Designing a minibinder against FlgB

A phenylalanine sits in a loop of our target, the flagellar biosynthesis protein FlgB from Porticoccaceae, in a site bordered by a short strand and by helices rich in charged residues. We follow a 65-residue minibinder through a series of mutants, comparing each with the working design, the best one so far. Every structure and binding outcome here comes from computer modelling, and none has been measured.

Target sequence: MTVRYPDSCLVQFAKAPLAGQVKTRLQPTLGKIGCLKLHRALVEHQFRIHQTALVANFELCCSEEHDFFQQLTESTSIPVYVQHGEGLGARMRNTFVDRLSKYSRVIIIGSDCPFIDASYISQAFDILKQGVPAVLGPATDGGYVLIGLNCVNGQLFDGVTWGSDQVMEQTRQRLKGLDWQWQELPFLSDIDRPEDLEKLLDFKKLKKFV

Starting binder: MSAVSRLARDAIIYSVRRGTPEELRRIYAALRRLSGSEKLEFVRFNAKHYDEYKAELIRRGLARQ

The two are predicted to dock like this:
Amino acid sequence: MTVRYPDSCLVQFAKAPLAGQVKTRLQPTLGKIGCLKLHRALVEHQFRIHQTALVANFELCCSEEHDFFQQLTESTSIPVYVQHGEGLGARMRNTFVDRLSKYSRVIIIGSDCPFIDASYISQAFDILKQGVPAVLGPATDGGYVLIGLNCVNGQLFDGVTWGSDQVMEQTRQRLKGLDWQWQELPFLSDIDRPEDLEKLLDFKKLKKFV
Amino acid sequence: MSAVSRLARDAIIYSVRRGTPEELRRIYAALRRLSGSEKLEFVRFNAKHYDEYKAELIRRGLARQ
């Protein structure tokens, strides 16, 4: 299969769909089973976009082994890997170190943002291809939905307060400390809290959770 | 132009030309007060207009690329 950026890799991070461990802020609204169903649907939504868009070499990187990921990928050629490291920072750093040894540019995305599409990913790879070392997709809650790199320095992830509203600002501070150029994509929004469910109305397979 | 669309425009401009920490704090404070439907309007505006604002800022010498 020919992809638009053949020397580049897109990695989708996904948490295993374990009851009580995904979408927990939505549990009062959707229940444990509803949260599992929503999480699986969001992971699949991103997976199918990137499987078919052929923007770059595409891989799924899971928080742990789970039958859901085997079922999701069983009819595809998409590789599945398990994240390594203690905490999100180490897991992202280790993924960048590993994949940048093989590819010129690597982007990691989460699975919680249904608004990420092929155009957003292409914009990110265009920036990296121009020689900008880093690209970030900021989230409206103060985190990011996308980070792309053409080289890695672990300082980008050290001491970041994952899960907080400070993640983007802490990351900007670290980029400044490295004297790295970077660019930012349009702000996007995750699905995390009950008020976020209205955002799903734009997506045919997701609007059932509204 | 609605207040939400103005906020979305400000966020695009911030992202493209890299605004001040004060501008960023104002944008996040406003974002935290938005309803779900207002955040959807915000995201739609950003998706629709990002390239237009980026091109304009580049033409005016206020951003690169």

That phenylalanine is the target's Phe187, and the binder begins with Ala11, Tyr28 and Phe42 against it. The binder's third helix rests on the target's Phe115 and Leu188, and its Arg44 forms a salt bridge with the target's Asp202.

1. Problem: Suppose Ala11→Gln + Leu31→Met were introduced into the binder. What would happen to its binding? Solution: It is predicted to weaken sharply. Ala11 lies against the target's Phe187 and Leu31 against its Thr140, but the mutant has no dependable docked position. A long, polar glutamine may fit poorly where a methyl group meets a ring, though methionine could share the blame.

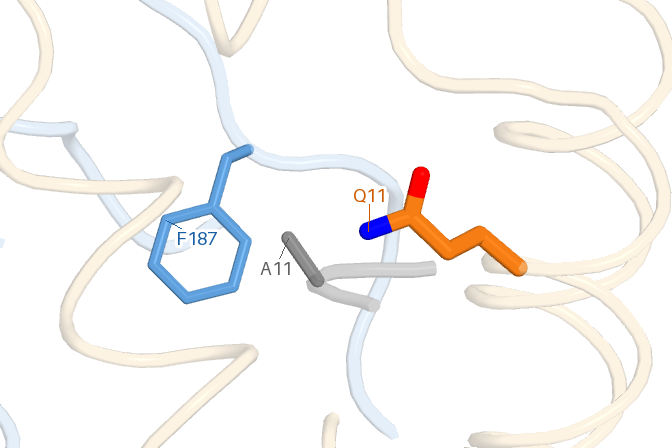
Ala11→Gln overlaid on the earlier pose beside the target's Phe187, with the old side chain gray, the new one orange and target residues blue. Each close-up shows one of several predicted models, with close polar atoms joined by dashes; the description keeps to bonds found in a majority of the models.

2. Problem: How would you summarise the binding consequence of Ala3→Pro + Pro21→Lys? Solution: Enhanced binding is predicted. Neither original residue holds steady contact with the target, nor does Pro3, and Lys21 only grazes the target's Glu169 and Gln173. Elsewhere, the binder's Ser15 gains a hydrogen bond to the target's Leu185 backbone, Tyr28 gains one to Arg172, and Leu31 reaches Phe187, while Tyr50 lets go of the target's Glu184 and Leu185. The gain may reflect a subtle reseating of the binder. Both mutations enter the working design.

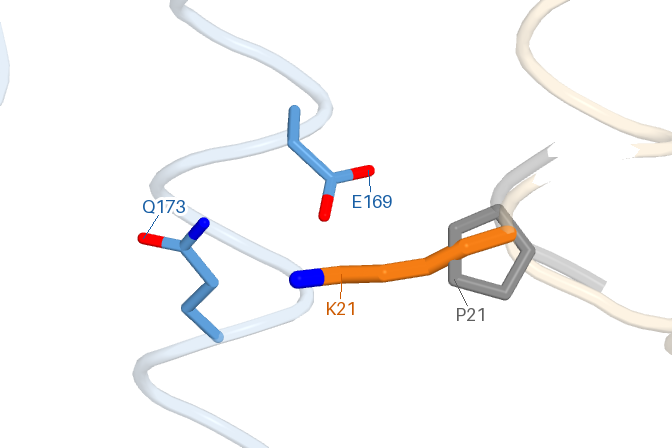
Pro21→Lys with the target's Glu169 and Gln173.

3. Problem: Is the Arg18→Tyr + Ala63→Val mutant a stronger binder? Solution: No, it is predicted to be much weaker. The binder's loop residue Arg18 rests on the target's Trp182, Ala63 has no lasting contact, and the mutant cannot be placed reliably. Tyrosine is a chemically reasonable neighbour for tryptophan, so the contacts do not explain the loss.

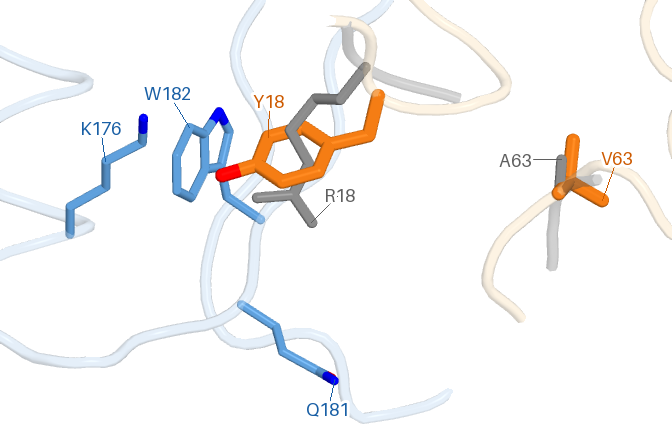
Arg18→Tyr + Ala63→Val with the target's Lys176, Gln181 and Trp182.

4. Problem: Is Ile13→Leu + Arg18→Tyr an upgrade over the working design? Solution: No, it is a steep predicted downgrade. Ile13, in the binder's first helix, has no regular contact with the target, and Arg18's packing on the target's Trp182 gives way to an uncertain pose. Tyr18 is shared with the previous mutant, but neither tests it alone.

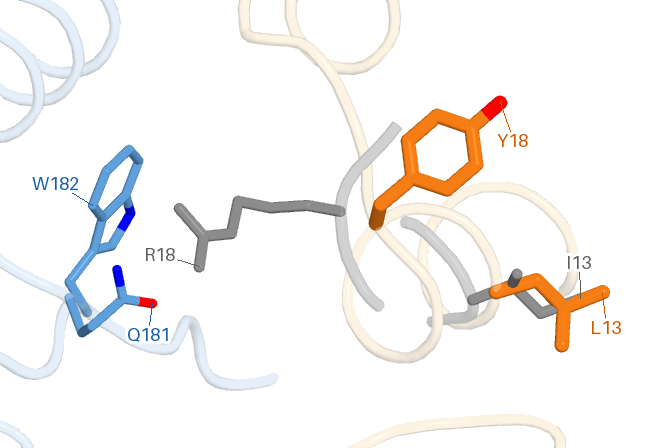
Arg18→Tyr + Ile13→Leu overlaid on the earlier pose, with the target's Gln181 and Trp182.

5. Problem: What would happen to binding if the binder took on Tyr28→Pro + Tyr50→Leu? Solution: It would probably fall a long way. Tyr28, in the second helix, packs on the target's Gly142 and Phe187 and hydrogen-bonds to its Arg172. Tyr50, in the third, lies on the target's Gln123 and Pro186. No clear arrangement survives, plausibly because both rings are gone and proline also tends to disrupt helices.

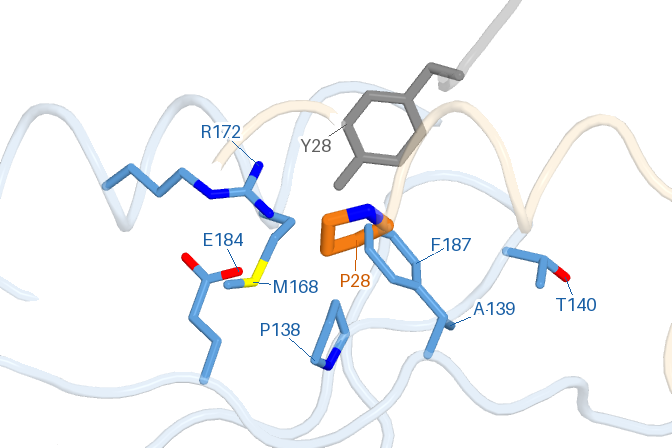
Tyr28→Pro overlaid on the earlier pose, near the target's Thr140, Arg172 and Phe187.

6. Problem: In a phrase, what does Val43→Phe + Tyr50→Phe do to binding? Solution: Greatly reduced binding, as modelled. The binder's Val43 nestles against the target's Phe115 and Leu188, and the mutant's placement is doubtful. A phenyl ring may overfill the valine's space. Position 50 keeps its ring and loses just a hydroxyl, but its share of the effect is unknown.

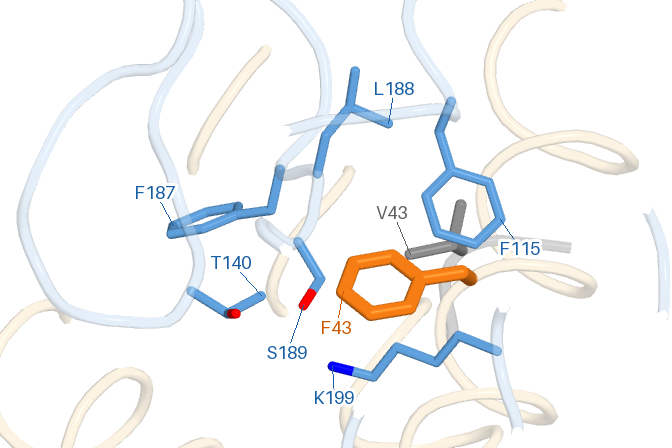
Val43→Phe among the target's Phe115, Leu188 and Lys199.

7. Problem: Does Tyr28→Arg + Phe42→Tyr make a stronger binder? Solution: No, the prediction is a far weaker one, with no settled pose. Arginine would bring positive charge to where Tyr28 accepts or shares a hydrogen bond with the target's positive Arg172. Phe42 packs on the target's Thr140 and Phe187, where an added hydroxyl may lack room.

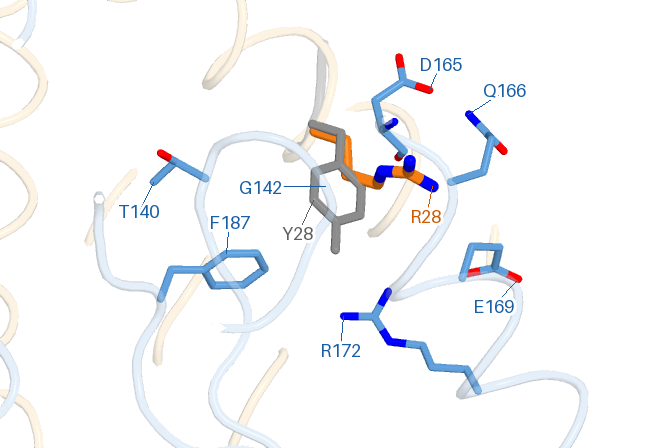
Tyr28→Arg overlaid on the earlier pose, near the target's Asp165, Arg172 and Phe187.

8. Problem: Is Lys21→Arg + Tyr28→Trp a step up for binding? Solution: No, it is a large computed step down, and the docking becomes unreliable. Arginine preserves the charge of the binder's Lys21, which only brushes the target. Tryptophan is the likelier culprit: though aromatic, it is wider than tyrosine and lacks a hydroxyl to offer the target's Arg172.

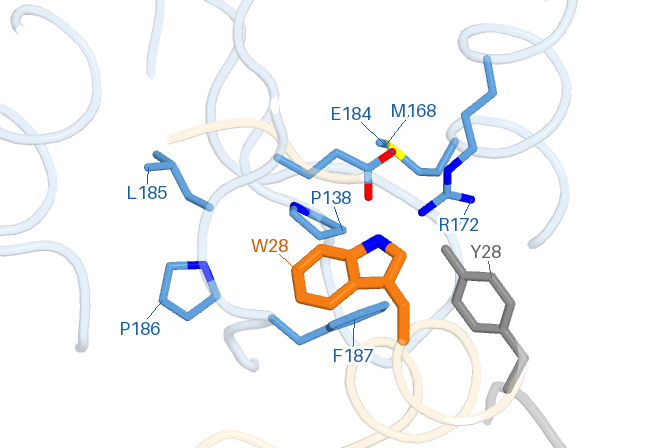
Tyr28→Trp overlaid on the earlier pose, near the target's Met168, Arg172 and Phe187.

9. Problem: Suppose the binder carried Leu31→Tyr + Tyr50→His. How would binding respond? Solution: It would likely weaken severely, as no convincing complex emerges. Tyrosine may crowd the spot where the binder's Leu31 meets the target's Thr140 and Phe187. Histidine, smaller and more polar than Tyr50, may cover the target's Pro186 less well.

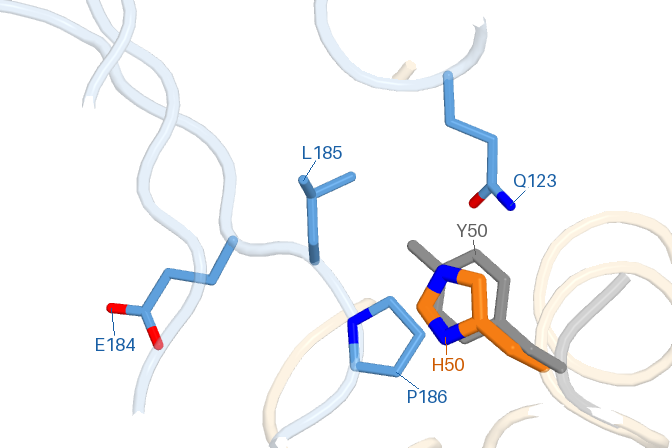
Tyr50→His overlaid on the earlier pose, with the target's Gln123, Glu184, Leu185 and Pro186.

10. Problem: What is the binding consequence of Tyr28→Lys + Val43→Leu? Solution: Heavily reduced binding is expected, with the binder's position left unresolved. Lysine offers no flat face for the target's Gly142 and Phe187 and may be repelled by its Arg172. Leucine stays hydrophobic, but its longer shape may not suit Val43's seat on the target's Phe115 and Leu188.

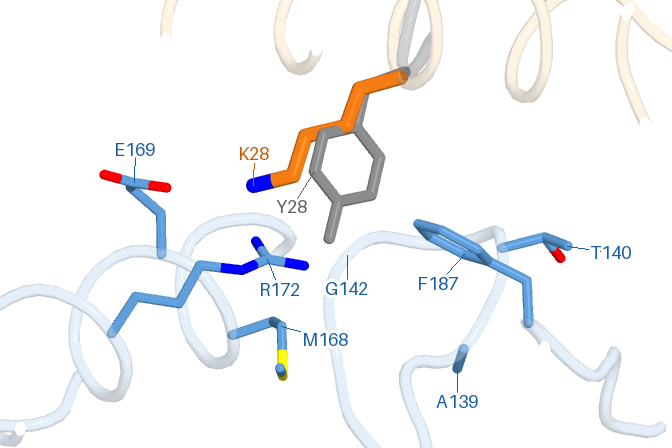
Tyr28→Lys overlaid on the earlier pose, near the target's Gly142, Arg172 and Phe187.

11. Problem: Is the Arg18→Met + Tyr28→His mutant a stronger binder? Solution: No, it is modelled as far weaker, without a trustworthy pose. Methionine could in principle lie on the target's Trp182 as Arg18 does. Histidine keeps a ring at the binder's position 28, but may be too short to span the target's Phe187 and Arg172.

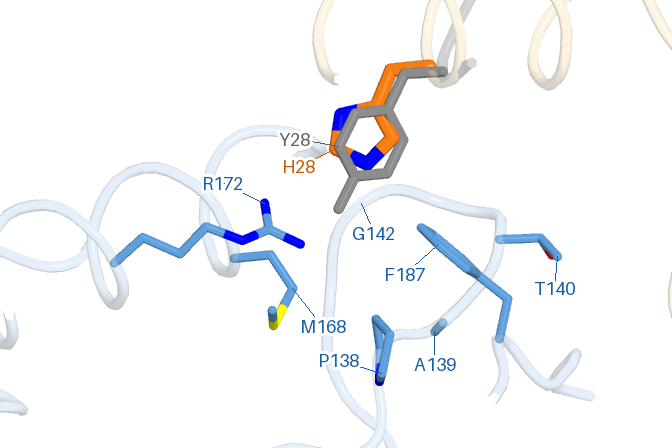
Tyr28→His with the target's Gly142, Arg172 and Phe187.

12. Problem: Is Val43→Ala + Lys54→Gln an upgrade? Solution: No, it is a major predicted downgrade, and the mutant finds no definite seat. The binder's Lys54 only skims the target's Gln183, so suspicion falls on the packing alanine gives up against the target's Phe115 and Leu188. With larger replacements also faring badly, position 43 seems sensitive to size.

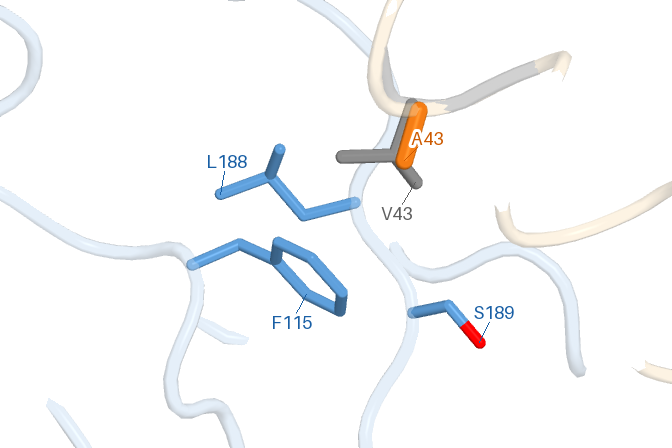
Val43→Ala overlaid on the earlier pose, with the target's Phe115, Leu188 and Ser189.

13. Problem: What would Asn46→Gly + Tyr50→Leu do to binding? Solution: It would probably weaken it greatly. The binder's Asn46 packs on the target's Pro186 and hydrogen-bonds to its Phe187 backbone, and Tyr50 also covers Pro186. The mutant's pose is uncertain. Glycine has no side chain for that bond and can loosen a helix, while leucine removes the neighbouring ring.

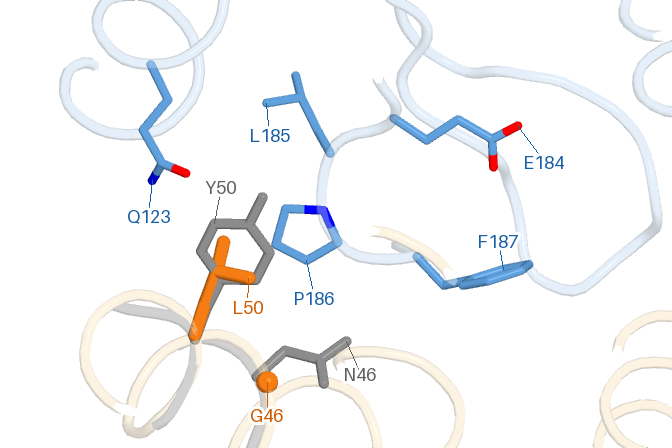
Tyr50→Leu + Asn46→Gly overlaid on the earlier pose, near the target's Gln123, Pro186 and Phe187.

14. Problem: Sum up the effect of Leu40→Tyr + Asp51→Asn on binding. Solution: A large predicted reduction, with no credible docking. The binder's Leu40 fits against the target's Phe115 and Lys199, where a long, rigid tyrosine may be hard to accommodate. Asp51 hardly reaches the target's Gln123, although losing its charge could matter too.

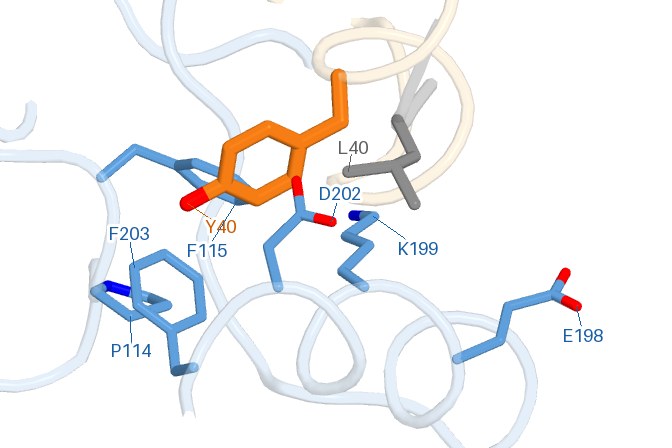
Leu40→Tyr overlaid on the earlier pose, near the target's Phe115, Lys199 and Asp202.

15. Problem: Does Leu24→Glu + Tyr28→Thr bind more strongly? Solution: No, it is expected to bind much more weakly, and its orientation is unclear. Both original binder residues touch the target's Arg172. Glutamate might pair with that arginine, but it sacrifices hydrophobic surface and sits near the target's Glu169. Threonine is probably too short to stand in for Tyr28.

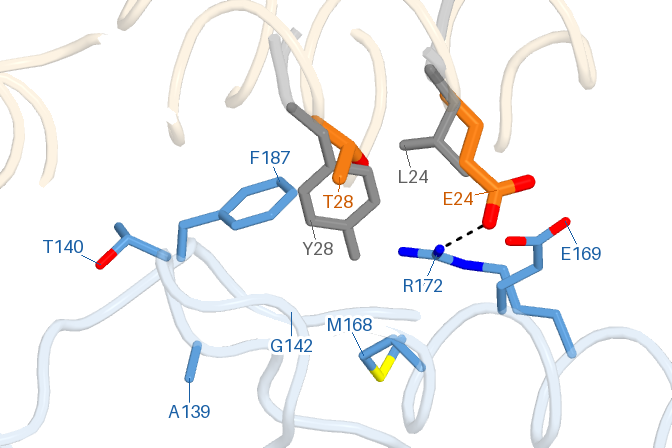
Tyr28→Thr + Leu24→Glu with the target's Glu169, Arg172 and Phe187.

16. Problem: Is Arg18→Tyr + Leu24→Trp an upgrade over the working design? Solution: Yes, it is a large predicted upgrade. Where Leu24 touches only the target's Arg172, Trp24 spreads across Glu169, Arg172 and Phe187. Tyr18 keeps the packing on the target's Trp182 and adds a hydrogen bond to its backbone. The binder's Ser15 swaps its bond from the target's Leu185 to Glu184, and Tyr50 regains Glu184 and Leu185. The binder's Leu31 leaves Phe187, and its Lys39 no longer sits near the target's like-charged Lys199. Since Tyr18 also appears in two poor mutants, the broad tryptophan ring may be decisive, but it is never tested alone. Both mutations are carried forward.

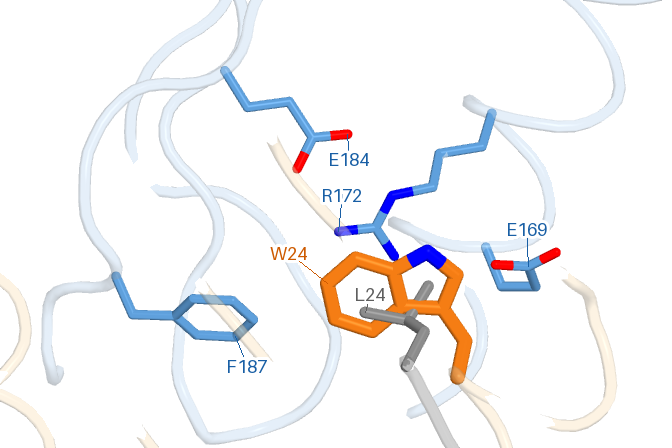
Leu24→Trp with the target's Glu169, Arg172, Glu184 and Phe187.

17. Problem: Suppose Tyr18→Lys + Tyr28→Asn were introduced. What would happen to binding? Solution: It is predicted to drop steeply. Lys18 retains both the packing and the backbone bond at the target's Trp182. Asn28 bonds to the target's Asp165 backbone but gives up Gly142, Phe187 and Arg172. The binder's Tyr14 newly packs on Arg172, and its Gln65 backbone bonds to the target's Gln183, yet these apparently cannot make up for what is lost, most likely the ring at position 28.

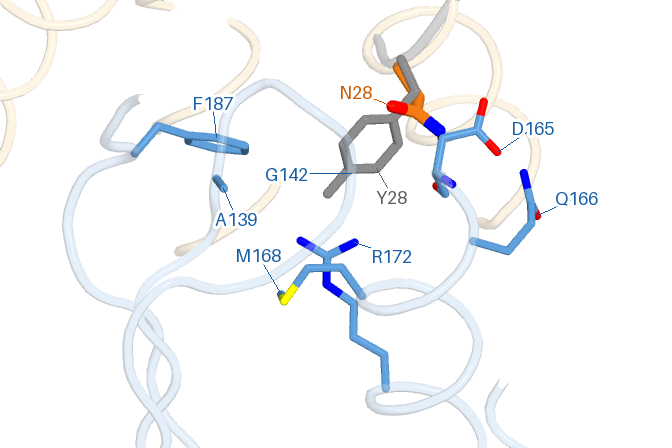
Tyr28→Asn with the target's Gly142, Asp165, Arg172 and Phe187.

The best design overall is mutant 16, which differs from the start by Ala3→Pro + Arg18→Tyr + Pro21→Lys + Leu24→Trp. Its predicted binding is far better than the starting binder's, and its interface is modelled with confidence.

Final binder: MSPVSRLARDAIIYSVRYGTKEEWRRIYAALRRLSGSEKLEFVRFNAKHYDEYKAELIRRGLARQ

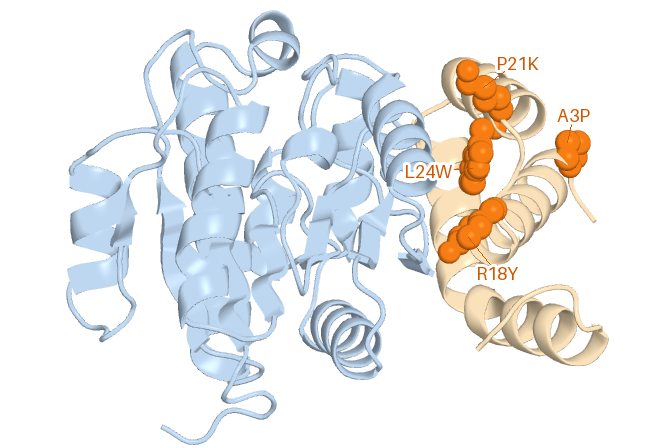
The whole final complex, with the target pale blue, the binder pale orange and the side chains that differ from the start as orange spheres.

What does this target want? The predictions favor surrounding its Phe187 with a small Ala11 and the aromatic Trp24, Tyr28 and Phe42 of the binder. Trp24 and Tyr28 also engage the target's Arg172, and every mutant that replaces Tyr28 fares far worse. They favor compact aliphatic side chains at binder positions 31, 40 and 43, facing the target's Thr140, Phe115 and Leu188.

Along the target's stretch from Trp182 to Phe187, they favor hydrogen-bonding partners: the binder's Ser15, Tyr18 (in company with Trp24), Asn46, Tyr50 and Lys54. The binder's Arg32 and Arg44 add salt bridges to the target's Asp165 and Asp202.

The predictions argue against replacing Tyr28 or Tyr50, resizing Val43, stripping the side chain from Asn46, or adding bulk at positions 11, 31 and 40. Because every mutant carries a pair of changes, these preferences for individual positions remain inferences.